# Mutating a minibinder against alpha-ketoglutarate-dependent dioxygenase alkB homolog 7

The target was mitochondrial alpha-ketoglutarate-dependent dioxygenase alkB homolog 7.

Target sequence: MAGGGQVVLRTVSQQGWVRGSGAAVLSRLQDAAVVRPGFLSAAEEETLSRELEPELRRRRYEYDHWDAAIHGFRETEKSRWSEASRAILRRVQAAAFGPGQTLLSSVHVLDLEPQGYIKPHVDSIKFCGSTIAGLSLLSPSVMRLVHTQEPGEWLELLLEPGSLYILRGSARYDFSHEILRDEESFFGERRIPRGRRISVICRSLPEGMGPGEPGQPPPAC

Starting binder sequence: MIELLKEALGYLGIDPNLSIDQIYEKLEEIEEEADRIDAKSRAEKKRVWDTRQYIEIARSILDVLEQ

A model of the two together, with the target as the first chain:
């Protein structure tokens, strides 16, 4: 039996790595919530993983973050990198950040164990600017974005190892984001088993005058 | 940018009239103190987290100013 009825109805993005609740939100966020699969070569993934593992291995996994959002995690803020890793981070800067944006000097590194997860949240606008860009390492995961005022508007981002994701503008401010726990880890109907995941997250400096700038939402916290 | 730096230094208790090198030294001292805190309550964890965020903001701005 031909499956012809499926050709048009799914809200799966033509990119194959982003799905949404409908064509409108996909179109609206196409430049604001971005996934670039295969951004890192296997050698670049190995470079980052090898550099990070000694620092991460010394830490215990924690289960109660101060905001209650992150479970089964260990983390560090890392500002000093080997030249090979700095070259990779410059590629991220060039891909995700505009020439007028200043980045925070430290890069956030987050290690989730296979049972770890991140609950829906919006990063602090006091301490993080308009652009978040992260590298996913080791295993695939699903990031889900849900509009804070309209829960029927959502995106799913499939983050395979070596992927770059970018959240900017409305995607950064008007949508919560989360990393699904293993029991909920699906991209559409496709099961995405969780494993240990390292993310390497670059963030822009908070911009200028704070709340009240045109187009900026009020602080989420 | 200068206003955000002043806010961060104010929160951290750092004299903004110090030289840039002296400010970096103070940031490192405060960061080391924060790393030694074994925060137990959510309120304590948040205070340590806020301190680290202001350190990163200040350091990031100083890095730009030295270029």
């Amino acid at each position: 039996m031909a499956g012809g009825g499926q050709v048009v109805l799914r809200t799966v993005s033509q990119q194959g790595w982003v799905r949404g609740s409908g064509a409108a939100v996909l179109s609206r966020l196409q430049d604001a919530a971005v996934v670039r699969p295969g951004f890192l070569s296997a050698a670049e993934e190995e470079t980052l993983s090898r550099e990070l593992e000694p620092e991460l291995r010394r830490r215990r996994y924690e289960y109660d973050h101060w905001d209650a959002a992150i479970h089964g995690f260990r983390e560090t803020e890392k500002s000093r990198w080997s030249e090979a890793s700095r070259a990779i981070l410059r590629r991220v800067q060039a891909a995700a950040f505009g020439p007028g944006q200043t980045l925070l000097s430290s890069v956030h590194v987050l290690d989730l164990e296979p049972q770890g997860y991140i609950k829906p949240h919006v990063d602090s606008i006091k301490f993080c600017g308009s652009t978040i860009a992260g590298l996913s390492l080791l295993s695939p995961s699903v990031m889900r974005l849900v509009h804070t005022q309209e829960p029927g508007e959502w995106l799913e981002l499939l983050l395979e190892p070596g992927s770059l994701y970018i959240l900017r503008g409305s995607a950064r401010y008007d949508f919560s984001h989360e990393i699904l726990r293993d029991e909920e880890s699906f991209f559409g109907e496709r099961r995405i088993p969780r494993g240990r995941r390292i993310s390497v997250i670059c963030r822009s400096l908070p911009e200028g005058m704070g709340p009240g700038e045109p187009g900026q939402p009020p602080p989420a916290c | 940018m200068i206003e955000l730096l002043k806010e961060a230094l104010g929160y951290l208790g750092i004299d903004p009239n110090l030289s840039i090198d002296q400010i970096y030294e103070k940031l490192e001292e405060i960061e080391e103190e924060a790393d030694r805190i074994d925060a137990k309550s959510r309120a304590e964890k948040k205070r340590v987290w806020d301190t680290r965020q202001y350190i990163e903001i200040a350091r990031s701005i100083l890095d730009v100013l030295e270029q």

All structures and binding changes described here were predicted by computation, and none was checked by measurement.

## R42I, W49L and Y54I

This mutant was predicted to bind more weakly than the starting design, which served as the parent sequence. Binder R42 had formed a salt bridge with target D64, W49 had rested against target W66 and F127, and Y54 had hydrogen-bonded to target K126. The aliphatic replacements gave up these interactions, although I54 still touched target F127, and the binder shifted position. No single mutation could be blamed.

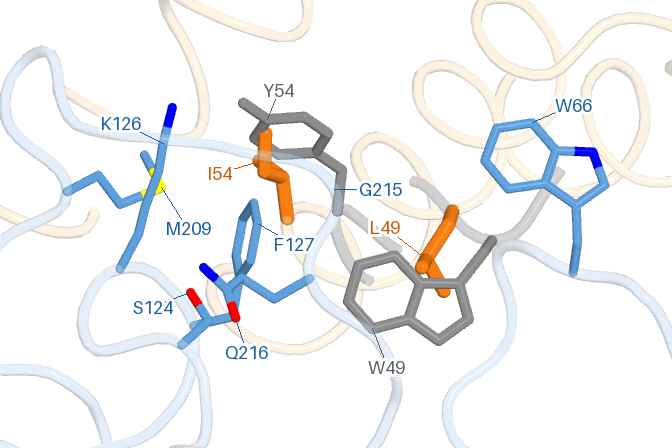
W49L and Y54I near target W66, K126, F127 and M209, with old side chains gray, new ones orange and target residues blue. In every panel, a dashed line is a polar contact in that particular model; a bond that most other predictions lack is treated as absent in the text.

## K46E, Q53E and D63S

Together these gave a predicted loss. Binder E53 gained a salt bridge with target R203 but sat close to target E77, where repulsion may have outweighed that benefit. Binder E46 stayed against target W66, while S63 lost the aspartate's hydrogen bond to target S105, another possible cost.

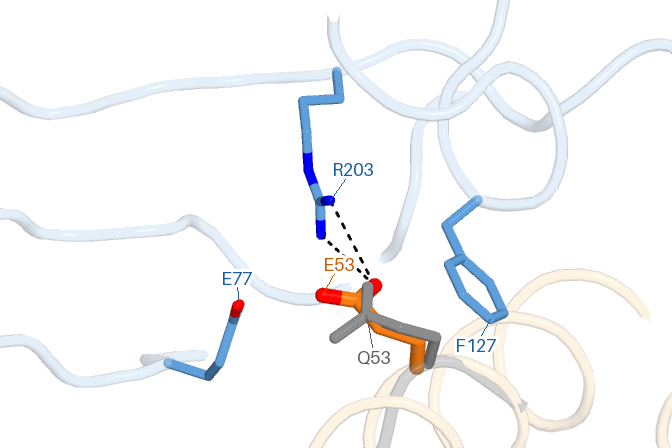
Q53E beside target E77, F127 and R203.

## K45L, I57A and S60A

The predicted loss was large, and the complex could not be modelled reliably. In the parent sequence, binder I57 lay against target F127 and P206, S60 hydrogen-bonded to the side chain and backbone of target S105, and K45 only grazed target D64 and W66. The alanines removed hydrophobic bulk and a hydroxyl, but any of the three mutations could have been responsible.

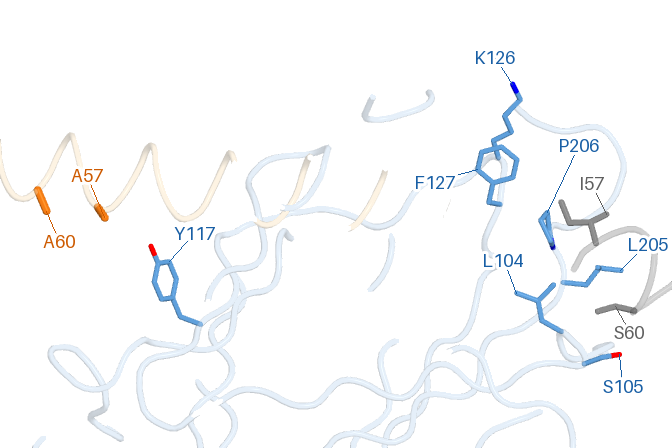
S60A and I57A, overlaid on the parent's pose, near target L104, S105, F127 and P206.

## L4F, Q53R and R59D

This combination was predicted to be very harmful, leaving the binder's placement uncertain. Binder L4 had touched target P206, Q53 had touched target F127, and R59 had only brushed target S105. An arginine at 53 might have been repelled by target R203, or the phenylalanine might have been too large, but there was no dependable structure to test either idea.

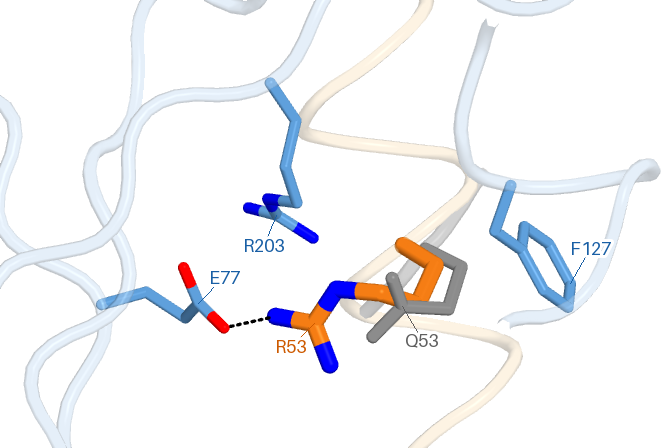
Q53R with target E77, F127 and R203.

## E56I

This mutant was predicted to bind more tightly and became the parent sequence. Binder E56 had hydrogen-bonded to target S106, whereas isoleucine nestled against target E77, L104 and S106. Removing a negative charge near E77 and adding hydrophobic contact with L104 probably more than paid for the lost hydrogen bonding, which included the bond from binder D63 to target S105.

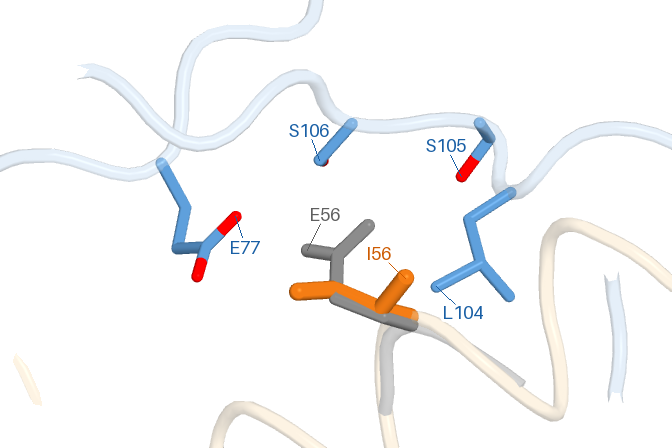
E56I among target E77, L104, S105 and S106.

## R59W

Binding was predicted to stay about the same, so the E56I parent sequence was kept. Arginine and tryptophan both merely skimmed target S105, suggesting that the large ring found little surface to cover.

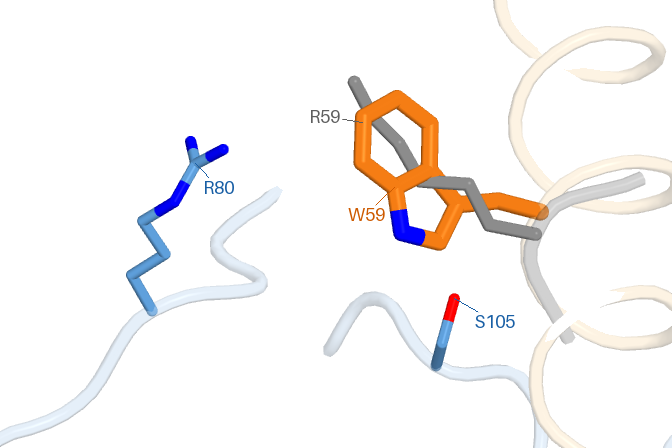
R59W near target R80 and S105.

## A43E

The mutation was predicted to be harmless but was not carried forward. Neither side chain made lasting contact with the target. Neighbouring binder R42 gained a hydrogen bond to the backbone of target W66, without an evident benefit.

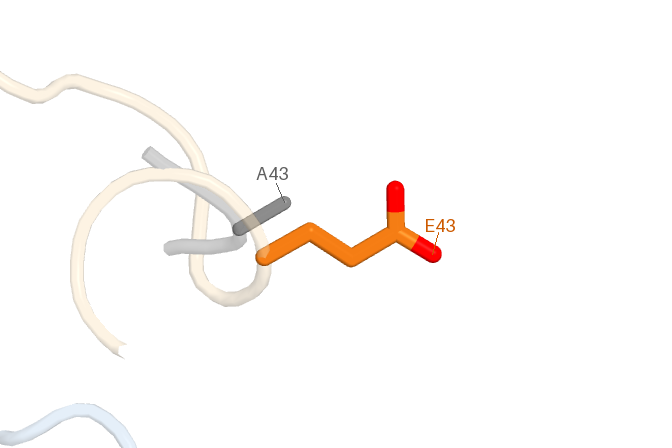
A43E, with no target residue close enough to be drawn.

## M1Y, K46M and V64L

The mutant was predicted to bind more weakly. Binder Y1 made fuller contact with target L205 than methionine had, while M46 and L64 kept their predecessors' partners, target W66 and T102 respectively. These contacts did not explain the loss.

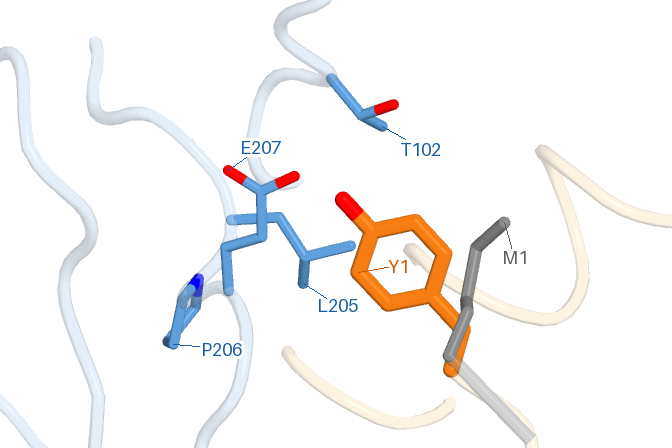
M1Y near target T102, L205, P206 and E207.

## E7Q, I56F and I61T

These mutations were predicted to be harmful. Binder F56 touched target E77 and S106 but no longer L104, and binder S60 also lost contact with L104. Binder T61 offered target L205 a more polar surface, and Q7 made only glancing contacts. Poorer coverage of the two target leucines was a plausible cause.

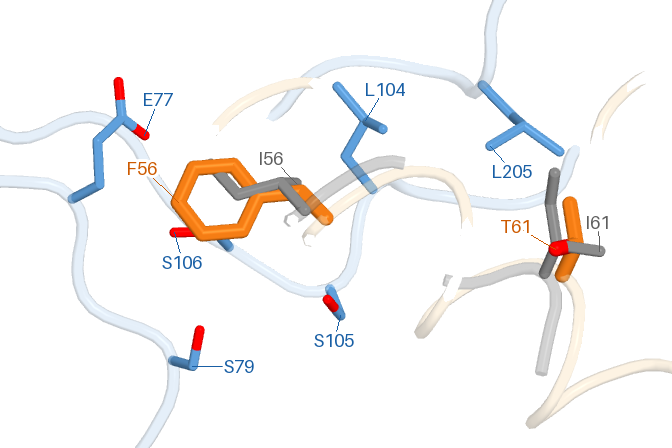
I56F and I61T near target E77, L104, S106 and L205.

## D63S

No appreciable change in binding was predicted, and the parent sequence stood. Binder D63 had already lost its hydrogen bond to target S105 when E56I came in, so shortening it to serine removed only a marginal contact.

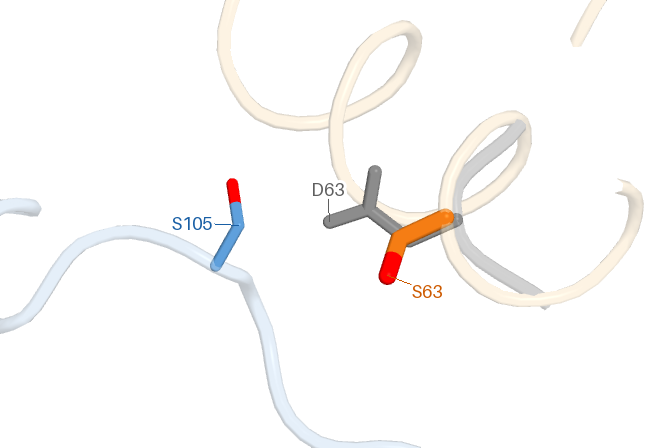
D63S beside target S105.

## I61F

This mutation was predicted to be neutral and was not kept. Phenylalanine lay against target L205 just as isoleucine had. Binder E7 gained a salt bridge with target K126 and R59 moved against target S105, yet neither these contacts nor the extra bulk brought a net advantage.

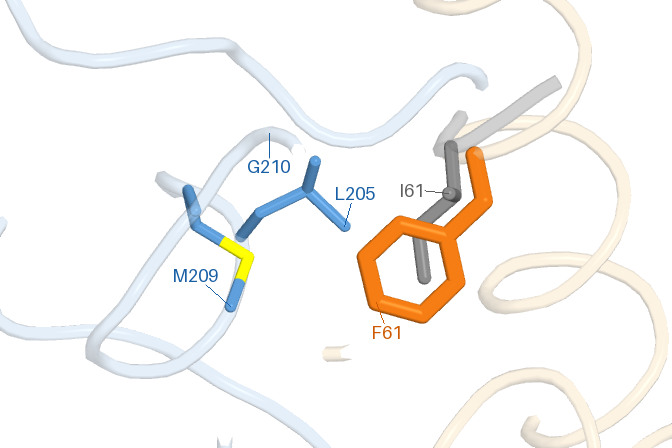
I61F near target L205, M209 and G210.

## S60N

This single mutation brought a large predicted loss. Like serine, asparagine touched target L104 and hydrogen-bonded to the side chain and backbone of target S105. However, binder I56 lost contact with target L104, and binder V64 with target T102. The longer amide may have held the helix away from this target loop, so that keeping the hydrogen bonds was not enough.

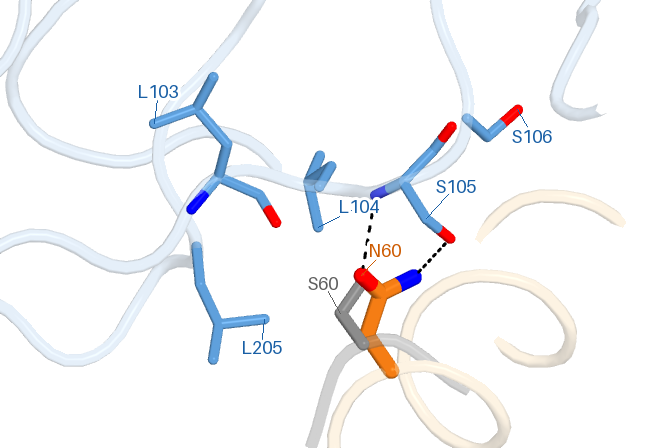
S60N against target L103, L104, S105, S106 and L205.

## Y54L

The mutant was predicted to bind about as well as the parent sequence, which was retained. Leucine kept tyrosine's contact with target F127 and also reached target M209. Binder L4 gained contacts around target L205, while binder V64 left target T102. An aromatic ring seemed unnecessary at 54.

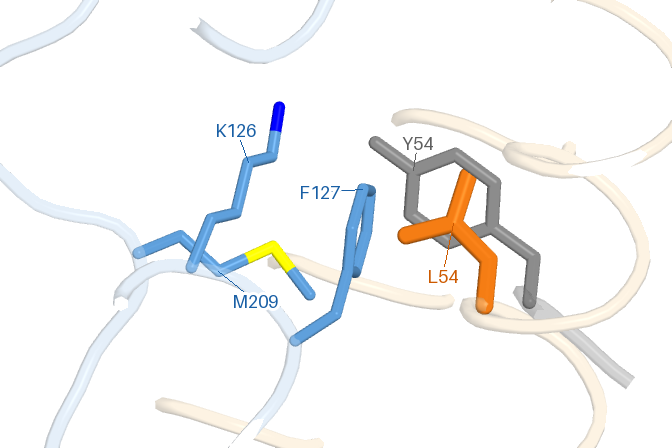
Y54L near target K126, F127 and M209.

## Y54F

This too was predicted to be harmless and was not adopted. Phenylalanine still rested on target F127. The tyrosine's hydrogen bond to target K126 was already absent in the E56I parent sequence, so its hydroxyl was probably contributing little.

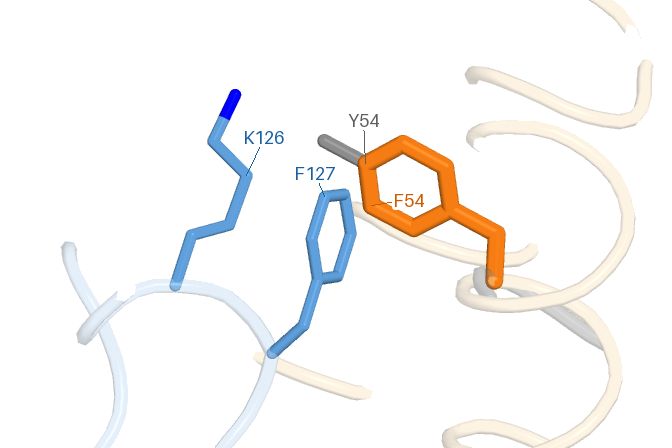
Y54F beside target K126 and F127.

## K46E, Y54I and I57N

This mutant was predicted to bind much more weakly. Binder E46 and I54 stayed in contact with target W66 and F127 respectively. Binder N57, however, abandoned target F127 and P206 for L205, and binder L4 also lost P206. A polar amide in this hydrophobic patch was the likeliest culprit, consistent with the earlier mutant containing I57A. Still, position 57 was never changed alone, and K46E and Y54I had each appeared in another predicted loss.

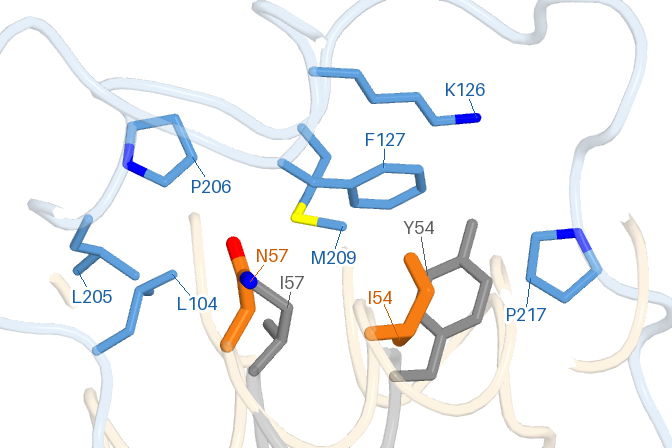
I57N and Y54I near target F127, L205, P206 and M209.

## K45M

The predicted loss was large, and no trustworthy binding arrangement emerged. Binder K45 had only lightly touched target D64 and W66, so its contacts did not account for an effect of this size. Its positive charge may have complemented target E62 and D64, an inference that also fitted the mutant containing K45L.

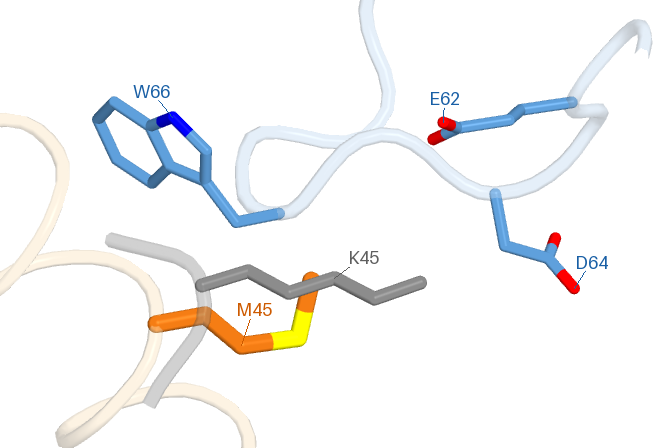
K45M with target E62, D64 and W66.

## M1F, Y54M and I56T

The set was predicted to be harmful. Binder T56 restored a hydrogen bond to target S106 and stayed against L104, but lost contact with target E77. Binder F1 settled against target L205, and M54 touched target F127 and M209. Giving up isoleucine's larger nonpolar surface may have been costly, although both mutants with an aromatic residue at binder position 1 also fared worse.

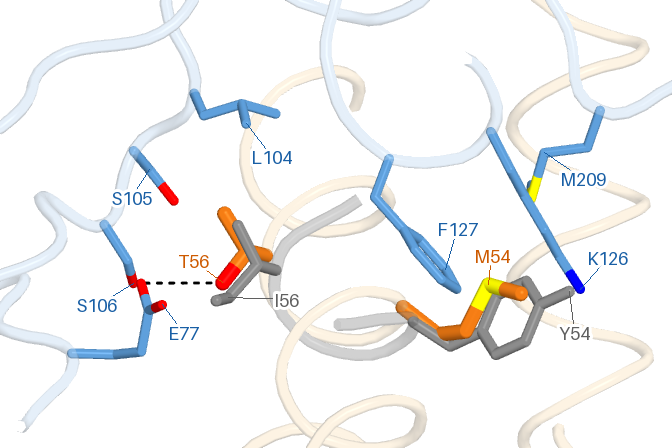
I56T and Y54M near target E77, L104, S106, F127 and M209.

## W49H, S60T and I61V

These mutations gave a predicted gain and were all carried forward. Binder T60 preserved serine's hydrogen bonding to target S105 and its contact with L104, while also reaching target L205. Threonine adds a methyl group without moving the hydroxyl farther out, which may explain why it suited a site where asparagine did not.

Binder V61 remained against target L205, and H49 kept target W66 but let go of F127. Elsewhere, binder L4 gained target L205 and R42 lay against target D64 and A68, while binder I57 lost target P206 and V64 lost target T102. The gain could not be assigned to any one mutation.

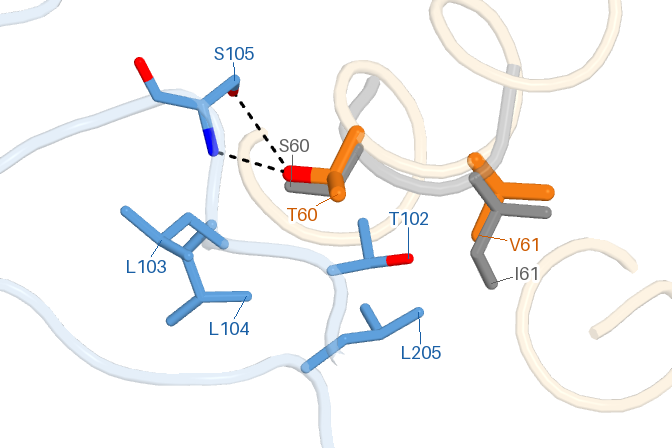
S60T and I61V near target T102, L103, L104, S105 and L205.

## The best design

The best design combined E56I with W49H, S60T and I61V. It was predicted to bind much more tightly than the starting design, and its interface was modelled with confidence.

Final binder sequence: MIELLKEALGYLGIDPNLSIDQIYEKLEEIEEEADRIDAKSRAEKKRVHDTRQYIIIARTVLDVLEQ

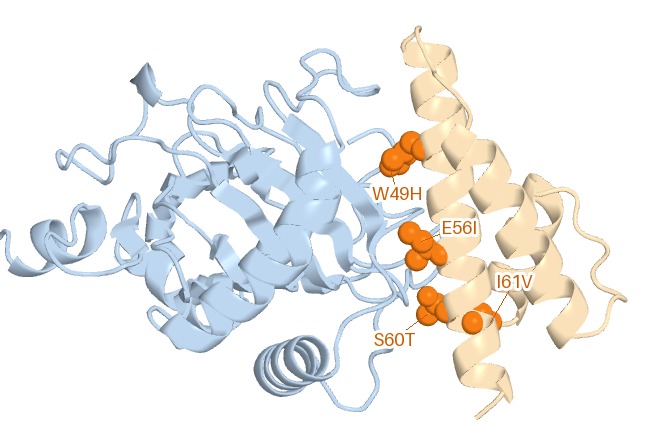
The whole final complex, with the target pale blue, the binder pale orange and the side chains that differ from the start as orange spheres.

## What this target wants from a binder

The predictions favored a binder whose third helix carried most of the interface, with M1 and L4 helping to cover target L205 and P206. At one end of that helix, positive charge suited the target's acidic loop. Binder R42 formed a salt bridge with target D64, and K45 hydrogen-bonded to the D64 backbone in the final model. Binder K45, K46 and H49 lay against target W66.

In the middle, the predictions favored neutral Q53, which hydrogen-bonded to the oppositely charged target E77 and R203, and hydrophobic residues at binder 54 and 57 against target F127. Tyrosine, phenylalanine and leucine all served at 54. Farther along, the preferred residues were isoleucine at 56 against target E77, L104 and S106, a short hydroxyl side chain at 60 for target S105, and a nonpolar residue at 61 against target L205. The mutations tried singly at binder 43, 59 and 63 made little difference.

The clearest things to avoid were methionine in place of K45 and asparagine at 60, each a large predicted loss on its own, and glutamate was less favorable than isoleucine at 56. Charge at 53 and small or polar residues at 57 were also disfavored, though only in combination with other mutations.